The starting design was a 69-residue minibinder that laid two helices against a helical patch of 50S ribosomal protein L30 from Sulfodiicoccus acidiphilus. All structures and binding outcomes here were computed, not measured.

Target: MNVELLGVVRIRGVAGTPWKIQLALSELRLHRTFNATFVGSTPAVKGLLKVVEPYVTWGELDEEVFRQMVSKSLARQLSKEELEKVLTNIREGKVEGDASGLVKLPVRLHPPSGGFKGKISRPYKARGEFGYRGKAINELLIRMM

Starting binder: DEFEALRELFRELRNFIRESELNDEQTEEAYKRFFDILERFEKNGDEFSMEELRREVKEMFEEFEKEHQ

Structure prediction before any mutation:
């Protein structure tokens, strides 16, 4: 059963981050602000996202946005078959593509053009920026590429 | 190399969650117990070795299995 593909981006910096949170972010390969990754929405990943929630925002990736992000992280040009293998590994809940050697995570993004629309210290659901934002993640990622 | 040992323990937790096929609620509890152990390790570092930390994490996995499987 394929799990939903999520894009996750770190929006708060290293300074002042509690060590337990930094440990959890490191498991997602989110070492610095505006690092991004792709993950499958497994229980382990959903639990991990709850632990780091104030430091990240995430949601379901559109295929077009996913392909753009993968293009920024490829070690080399991939065939369609190789790309499907990368997708499968990510959907199985692996947090990094380097297990296959084909994708280099994290993807290093820029601050969003036009800036953040809400406070990064508040949840997306409360007119802020952090946490789950559903498909709205795609608009944000496009502005960060 | 304390940070790498902690990362290894974190991976063991994630493997446990996957291999035990925990649901969302069980997973949330597993993370909570893991971080409670880490918090005690931080607060009692003079009395709490890495070997003891590994043991407590393994015992937590065993205890969790008894309660839920």
């Amino acid at each position: 059963m394929n799990v939903e593909l999520l894009g996750v981006v770190r929006i708060r910096g290293v300074a002042g981050t509690p060590w337990k949170i930094q440990l959890a972010l490191s498991e997602l390969r989110l070492h610095r602000t505006f690092n991004a990754t792709f993950v499958g929405s497994t229980p382990a990943v959903k639990g991990l996202l709850k632990v780091v929630e104030p430091y990240v925002t995430w949601g379901e990736l559109d295929e077009e946005v996913f392909r753009q992000m993968v293009s920024k992280s490829l070690a080399r040009q991939l065939s369609k078959e190789e790309l499907e293998k990368v997708l499968t590994n990510i959907r199985e809940g692996k947090v990094e593509g380097d297990a296959s050697g084909l994708v280099k995570l994290p993807v290093r993004l820029h601050p969003p053009s036009g800036g953040f629309k809400g406070k990064i210290s508040r949840p997306y659901k409360a007119r802020g920026e952090f946490g789950y934002r559903g498909k709205a993640i795609n608009e944000l990622l496009i502005r960060m590429m | 190399d304390e940070f790498e040992a902690l990362r290894e323990l974190f991976r063991e937790l994630r493997n446990f969650i996957r291999e035990s096929e925990l649901n969302d609620e069980q997973t949330e509890e597993a993370y909570k117990r893991f971080f409670d152990i880490l918090e005690r390790f931080e607060k009692n570092g003079d009395e709490f070795s890495m070997e003891e930390l590994r043991r407590e994490v393994k015992e937590m996995f065993e205890e969790f299995e008894k309660e839920h499987q």

On the binder's first helix, Phe3, Leu6, Arg7 and Phe10 gathered around the target's Leu23, while Arg14 paired with its Glu27. On the second, Tyr31 lay across the target's Ala44, Gly47, Leu48 and Val51, and Leu38 and Glu42 met its Trp19. Acidic binder residues formed salt bridges with the target's Lys20, Lys46 and Lys50. Each design was compared with the incumbent, the best so far.

## Design 1: I17V/L38Y

With I17V/L38Y, the binder ended up with worse predicted binding. Its Ile17 had rested on the target's Ala44, and its Leu38 on Trp19. The variant could not be placed reliably, so crowding by the bulkier tyrosine was only a possible explanation.

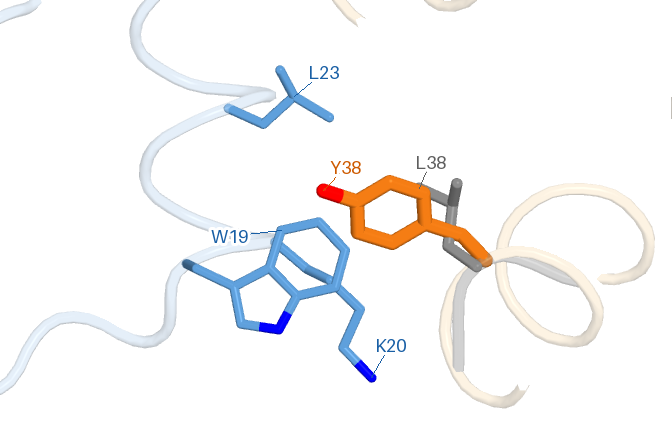
L38Y, overlaid on the earlier pose near the target's Trp19, Lys20 and Leu23, with the old side chain gray, the new one orange and target residues blue. Only one of the repeated predictions is pictured each time, with dashes for its possible hydrogen bonds; the description keeps to bonds found in a majority of the models.

## Design 2: Y31W/E39P

Engineered into the incumbent, Y31W/E39P loosened predicted binding. The binder's Tyr31 had hydrogen-bonded to the backbone of the target's Ala44, and Glu39 had paired with Lys20. No dependable pose emerged. Tryptophan may have been too large, or proline may have disrupted the helix.

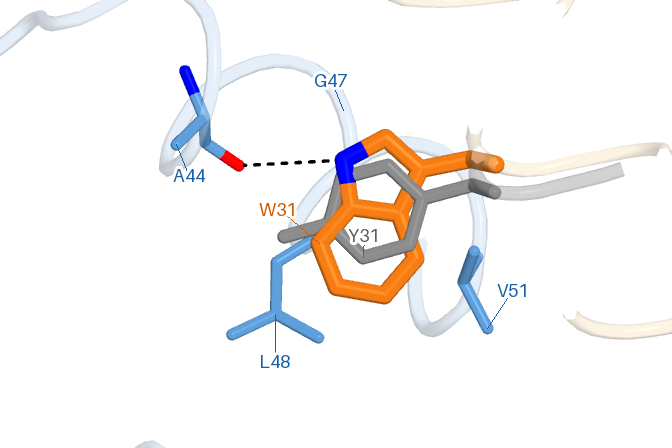
Y31W beside the target's Ala44, Gly47, Leu48 and Val51.

## Design 3: R7K/E12M

When R7K/E12M was introduced, predicted binding stayed about the same. Like the arginine, the binder's Lys7 leaned on the target's Leu23, though it no longer sat close to the similarly charged Arg29. Binder position 12 made no lasting contact with either side chain.

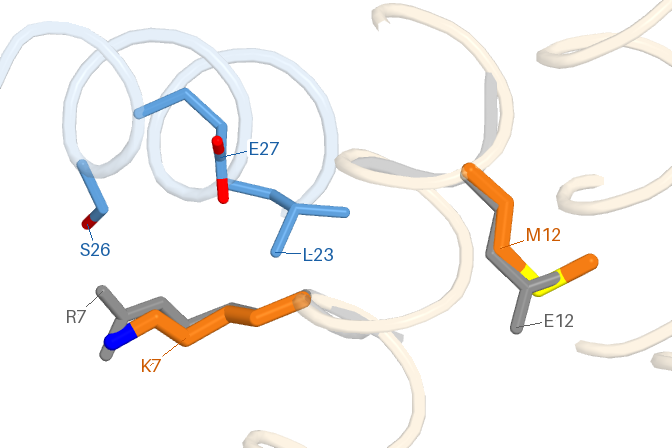
R7K/E12M with the target's Leu23, Ser26 and Glu27.

## Design 4: F10N/E28I

F10N/E28I lowered predicted affinity. The binder's Phe10 had spanned the target's Leu23, Ala24, Glu27 and Leu48, and Glu28 had paired with Lys50. The new pose was uncertain, but small, polar asparagine seemed a poor substitute for a ring on that largely nonpolar surface.

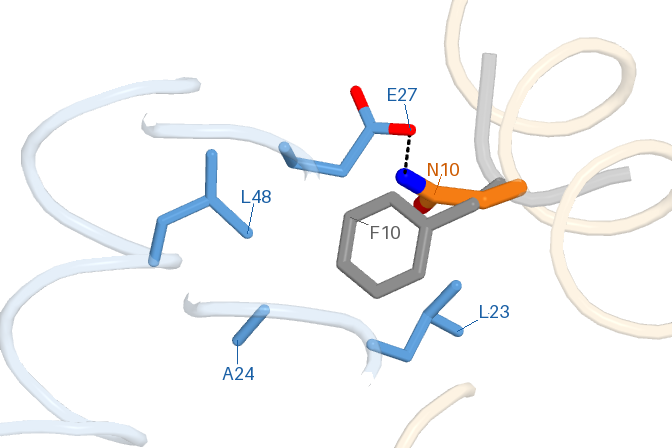
F10N among the target's Leu23, Ala24, Glu27 and Leu48.

## Design 5: Y31F/E39D

Compared with the incumbent, Y31F/E39D produced tighter predicted binding and was carried forward. The binder's Phe31 lost tyrosine's contact and hydrogen bond with the target's Ala44 but stayed on Gly47, Leu48 and Val51. The shorter Asp39 kept the salt bridge to Lys20. A plain ring may have suited this patch by avoiding burial of a hydroxyl, although either mutation could have supplied the gain.

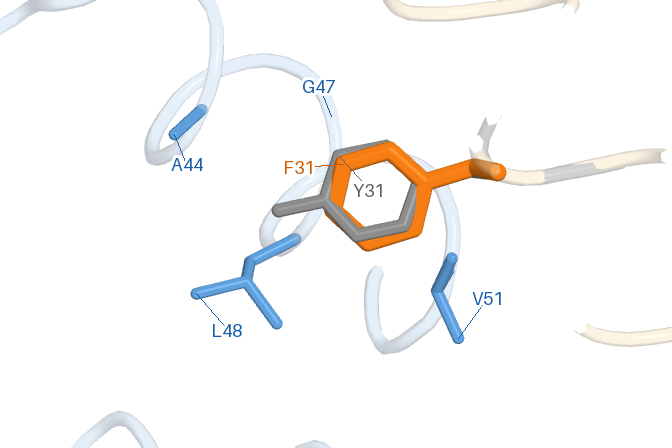
Y31F against the target's Ala44, Gly47, Leu48 and Val51.

## Design 6: F3L/I17V

The F3L/I17V variant was predicted to associate about as readily as the incumbent. The binder's Leu3 only grazed the target's Leu23, where phenylalanine had packed, while Val17 kept Ala44 and added Pro43. This tolerance of valine pointed to L38Y as the likelier problem in design 1.

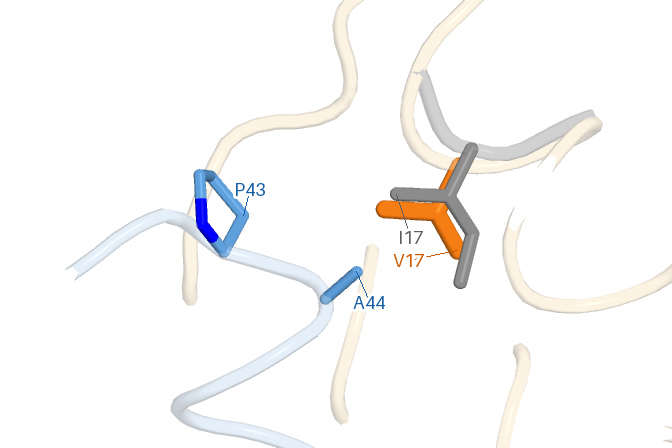
I17V next to the target's Pro43 and Ala44.

## Design 7: R14K/F35W

As for R14K/F35W, the binder ended up binding worse in the model. Its Lys14 kept the salt bridge to the target's Glu27 and reached Leu48, while Trp35 added Leu23 to phenylalanine's contacts with Lys20 and Val51. However, the binder's Glu42 lost its salt bridge to Lys20. The larger ring may have disturbed the fit, but the contacts did not settle this.

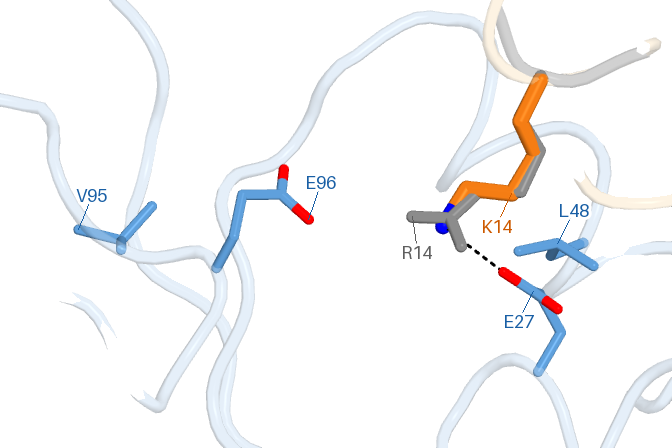
R14K with the target's Glu27, Leu48, Val95 and Glu96.

## Design 8: R7S/T27M

Built into the incumbent, R7S/T27M weakened predicted binding. The binder's Ser7 merely brushed the target's Leu23 and Glu27. Met27 extended beyond threonine's contact with Pro43 to Lys46 and Gly47, and the binder's Ile17 also reached Pro43. Since lysine had been tolerated at position 7, losing a long side chain over Leu23 was a plausible cost, though methionine could also have been responsible.

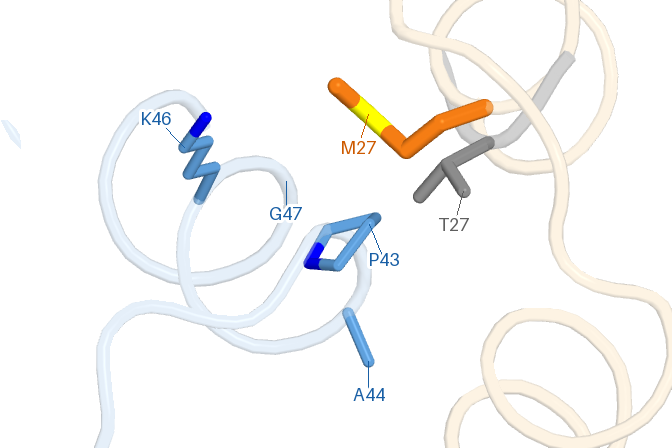
T27M beside the target's Pro43, Ala44, Lys46 and Gly47.

## Design 9: R14L/L38I

Once R14L/L38I was introduced, predicted binding improved greatly, and this became the incumbent. The binder's Leu14 traded arginine's salt bridge with the target's Glu27 for packing against Glu27 and Leu48, and its Arg11 now met Glu27 too. Ile38 kept leucine's contact with Trp19 but not with Lys20. The binder's Phe35 left Val51, and Glu42 again lost its bridge to Lys20.

Nonpolar packing at position 14 may have been worth more than an ion pair, which competes with water, but the two mutations were never separated.

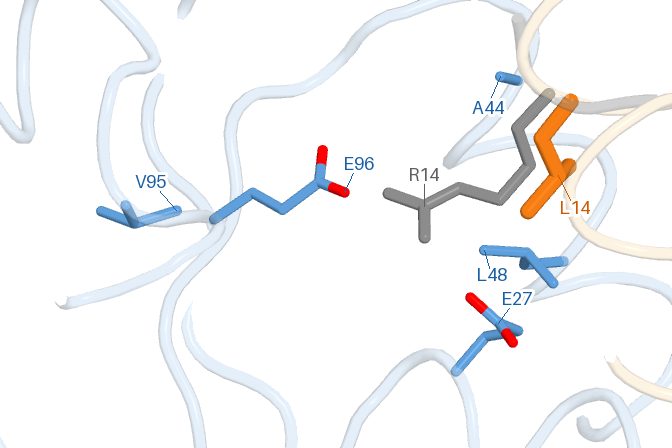
R14L with the target's Glu27, Ala44, Leu48, Val95 and Glu96.

## Design 10: F3W/L22R

F3W/L22R left predicted affinity essentially unchanged. The binder's Trp3 added the target's Gln22 to its Leu23 contact, while loop position 22 still only skimmed Pro43. The binder's Phe41 gained contact with Trp19, but Ile38 left that ring, Glu42 lost its hydrogen bond to it, and Asp39 parted from Lys20. Gains and losses may have cancelled.

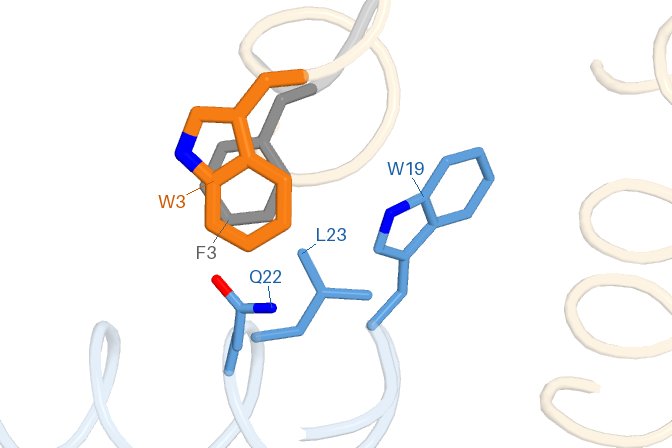
F3W near the target's Trp19, Gln22 and Leu23.

## Design 11: F3H/N23L

Relative to the incumbent, F3H/N23L gave equivalent predicted binding. The binder's His3 lost steady contact with the target's Leu23, and loop position 23 remained at the fringe of Pro43. With leucine, tryptophan and histidine all tolerated, binder position 3 appeared to contribute little.

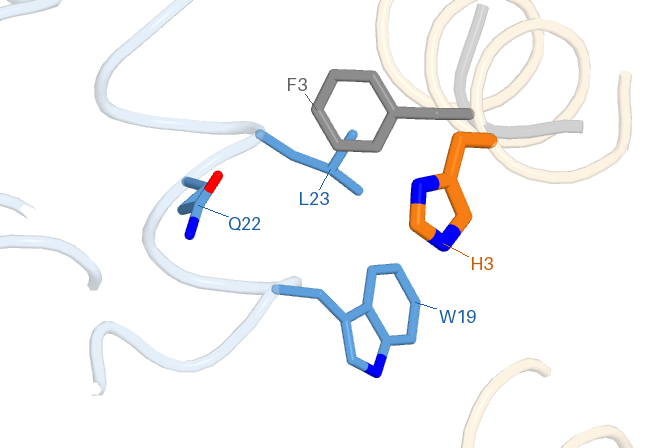
F3H near the target's Trp19, Gln22 and Leu23.

## Design 12: E2Q/D24V

The E2Q/D24V variant was predicted to associate less readily than the incumbent. The binder's Asp24 had formed a salt bridge with the target's Lys46, whereas Val24 scarcely reached Lys46 or Pro43. Position 2 stayed off the interface, so losing an ion pair without gaining real packing was the likelier cause.

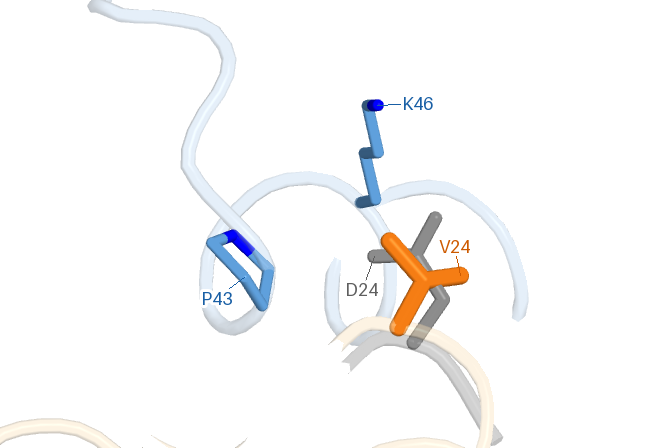
D24V beside the target's Pro43 and Lys46.

## Design 13: L14W/F31Q

With L14W/F31Q, the binder ended up with far worse predicted binding. Its Trp14 kept the target's Glu27 and Leu48, adding Ala44, Val45 and a hydrogen bond to Glu27. Gln31 hydrogen-bonded to the Ala44 backbone and touched Gly47, but gave up Leu48 and Val51. Other contacts shifted too: the binder's Phe35 regained Val51, while Arg7, Phe10 and Arg11 lost Leu23, Ala24 and Glu27, respectively.

Tryptophan may have wedged the first helix away, while glutamine covered the nonpolar patch poorly. New hydrogen bonds evidently did not compensate.

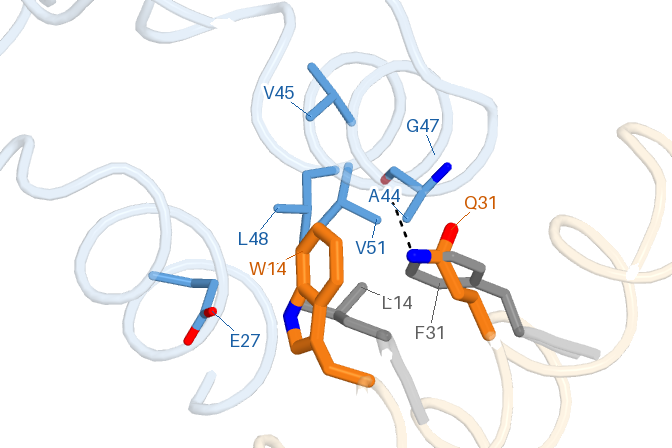
L14W/F31Q with the target's Glu27, Ala44, Val45, Gly47, Leu48 and Val51.

## Design 14: E28N/E42M

Engineered into the incumbent, E28N/E42M tightened predicted binding and was kept. The binder's Asn28 replaced a salt bridge to the target's Lys50 with a hydrogen bond. Met42 lay against Trp19 without glutamate's hydrogen bond. The binder's Phe35 joined Trp19 as Leu6 left it, and Asp24 packed against Lys46. Flexible, nonpolar methionine plausibly suited the indole ring, though its share of the gain was unknown.

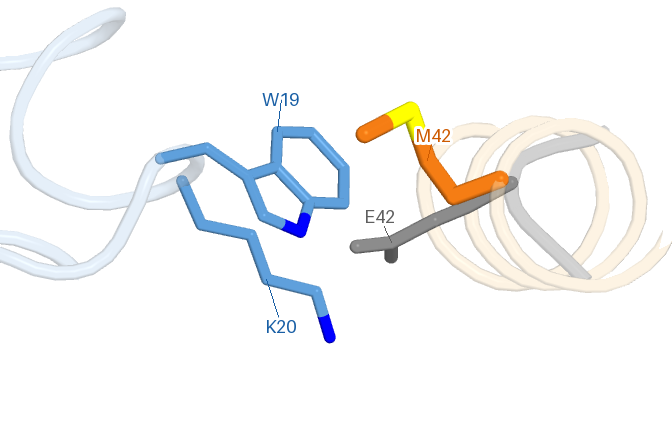
E42M beside the target's Trp19 and Lys20.

## Design 15: E21G/R40K

When E21G/R40K was introduced, predicted binding hardly moved. Neither binder position, 21 in the loop or 40 on the second helix, held a steady target contact before or after, which probably explained the indifference.

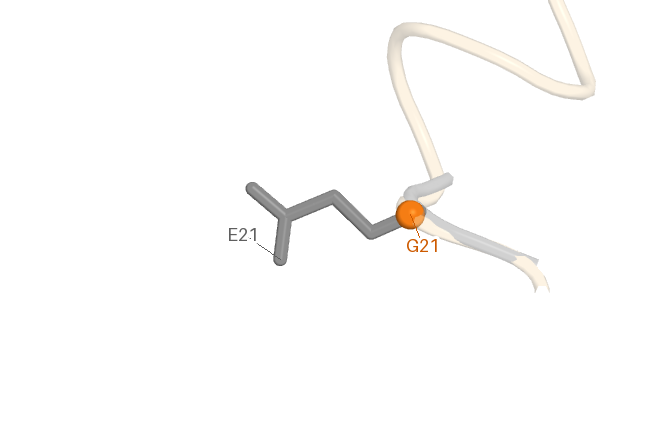
E21G, with no target residue close enough to be drawn.

## Design 16: N23T/F41H

N23T/F41H kept predicted affinity about level. The binder's Thr23, like asparagine, only grazed the target's Pro43, and position 41 made no stable contact as either residue. The binder's Asn28 gained packing against Lys50, without evident benefit.

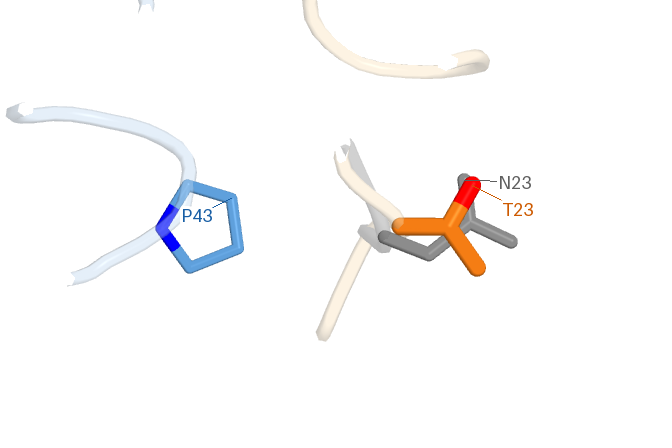
N23T near the target's Pro43.

## The overall best and what the target favored

Design 14 was the best, combining Y31F/E39D, R14L/L38I and E28N/E42M. It had a confidently modelled interface and far better predicted binding than the start.

Final binder: DEFEALRELFRELLNFIRESELNDEQTNEAFKRFFDIIDRFMKNGDEFSMEELRREVKEMFEEFEKEHQ

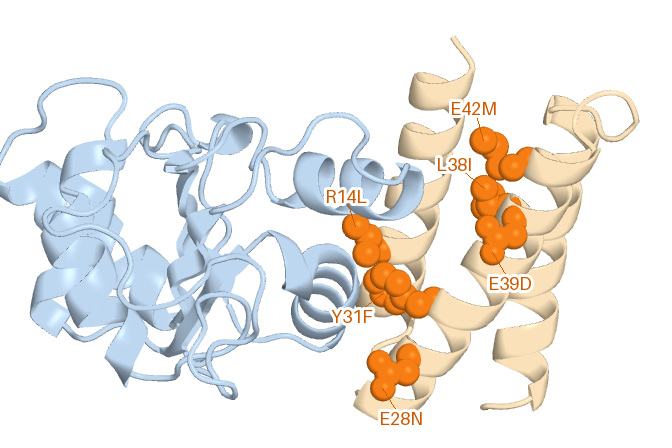
The final complex, with the target pale blue, the binder pale orange and side chains that differ from the start as orange spheres.

Although mutations always came in pairs, the predictions favored a nonpolar core of well-fitted side chains. On the binder, that meant phenylalanine at 10 over the target's Leu23, Ala24 and Leu48, leucine at 14 against Glu27 and Leu48, and phenylalanine at 31 over Gly47 and Val51. Binder residues Phe35, Ile38 and Met42 together covered the target's Trp19.

Around that core, the predictions favored a long side chain at binder position 7 over the target's Leu23, acids at 24 and 39 facing Lys46 and Lys20, and a polar partner at 28 for Lys50. Binder positions 3, 12, 21 to 23, 40 and 41 tolerated the changes tried. The changes to avoid, each seen in a design predicted to bind worse, were larger aromatics at 14, 31, 35 or 38, polar replacements for the rings at 10 and 31, proline within the second helix, and loss of the acid at 24.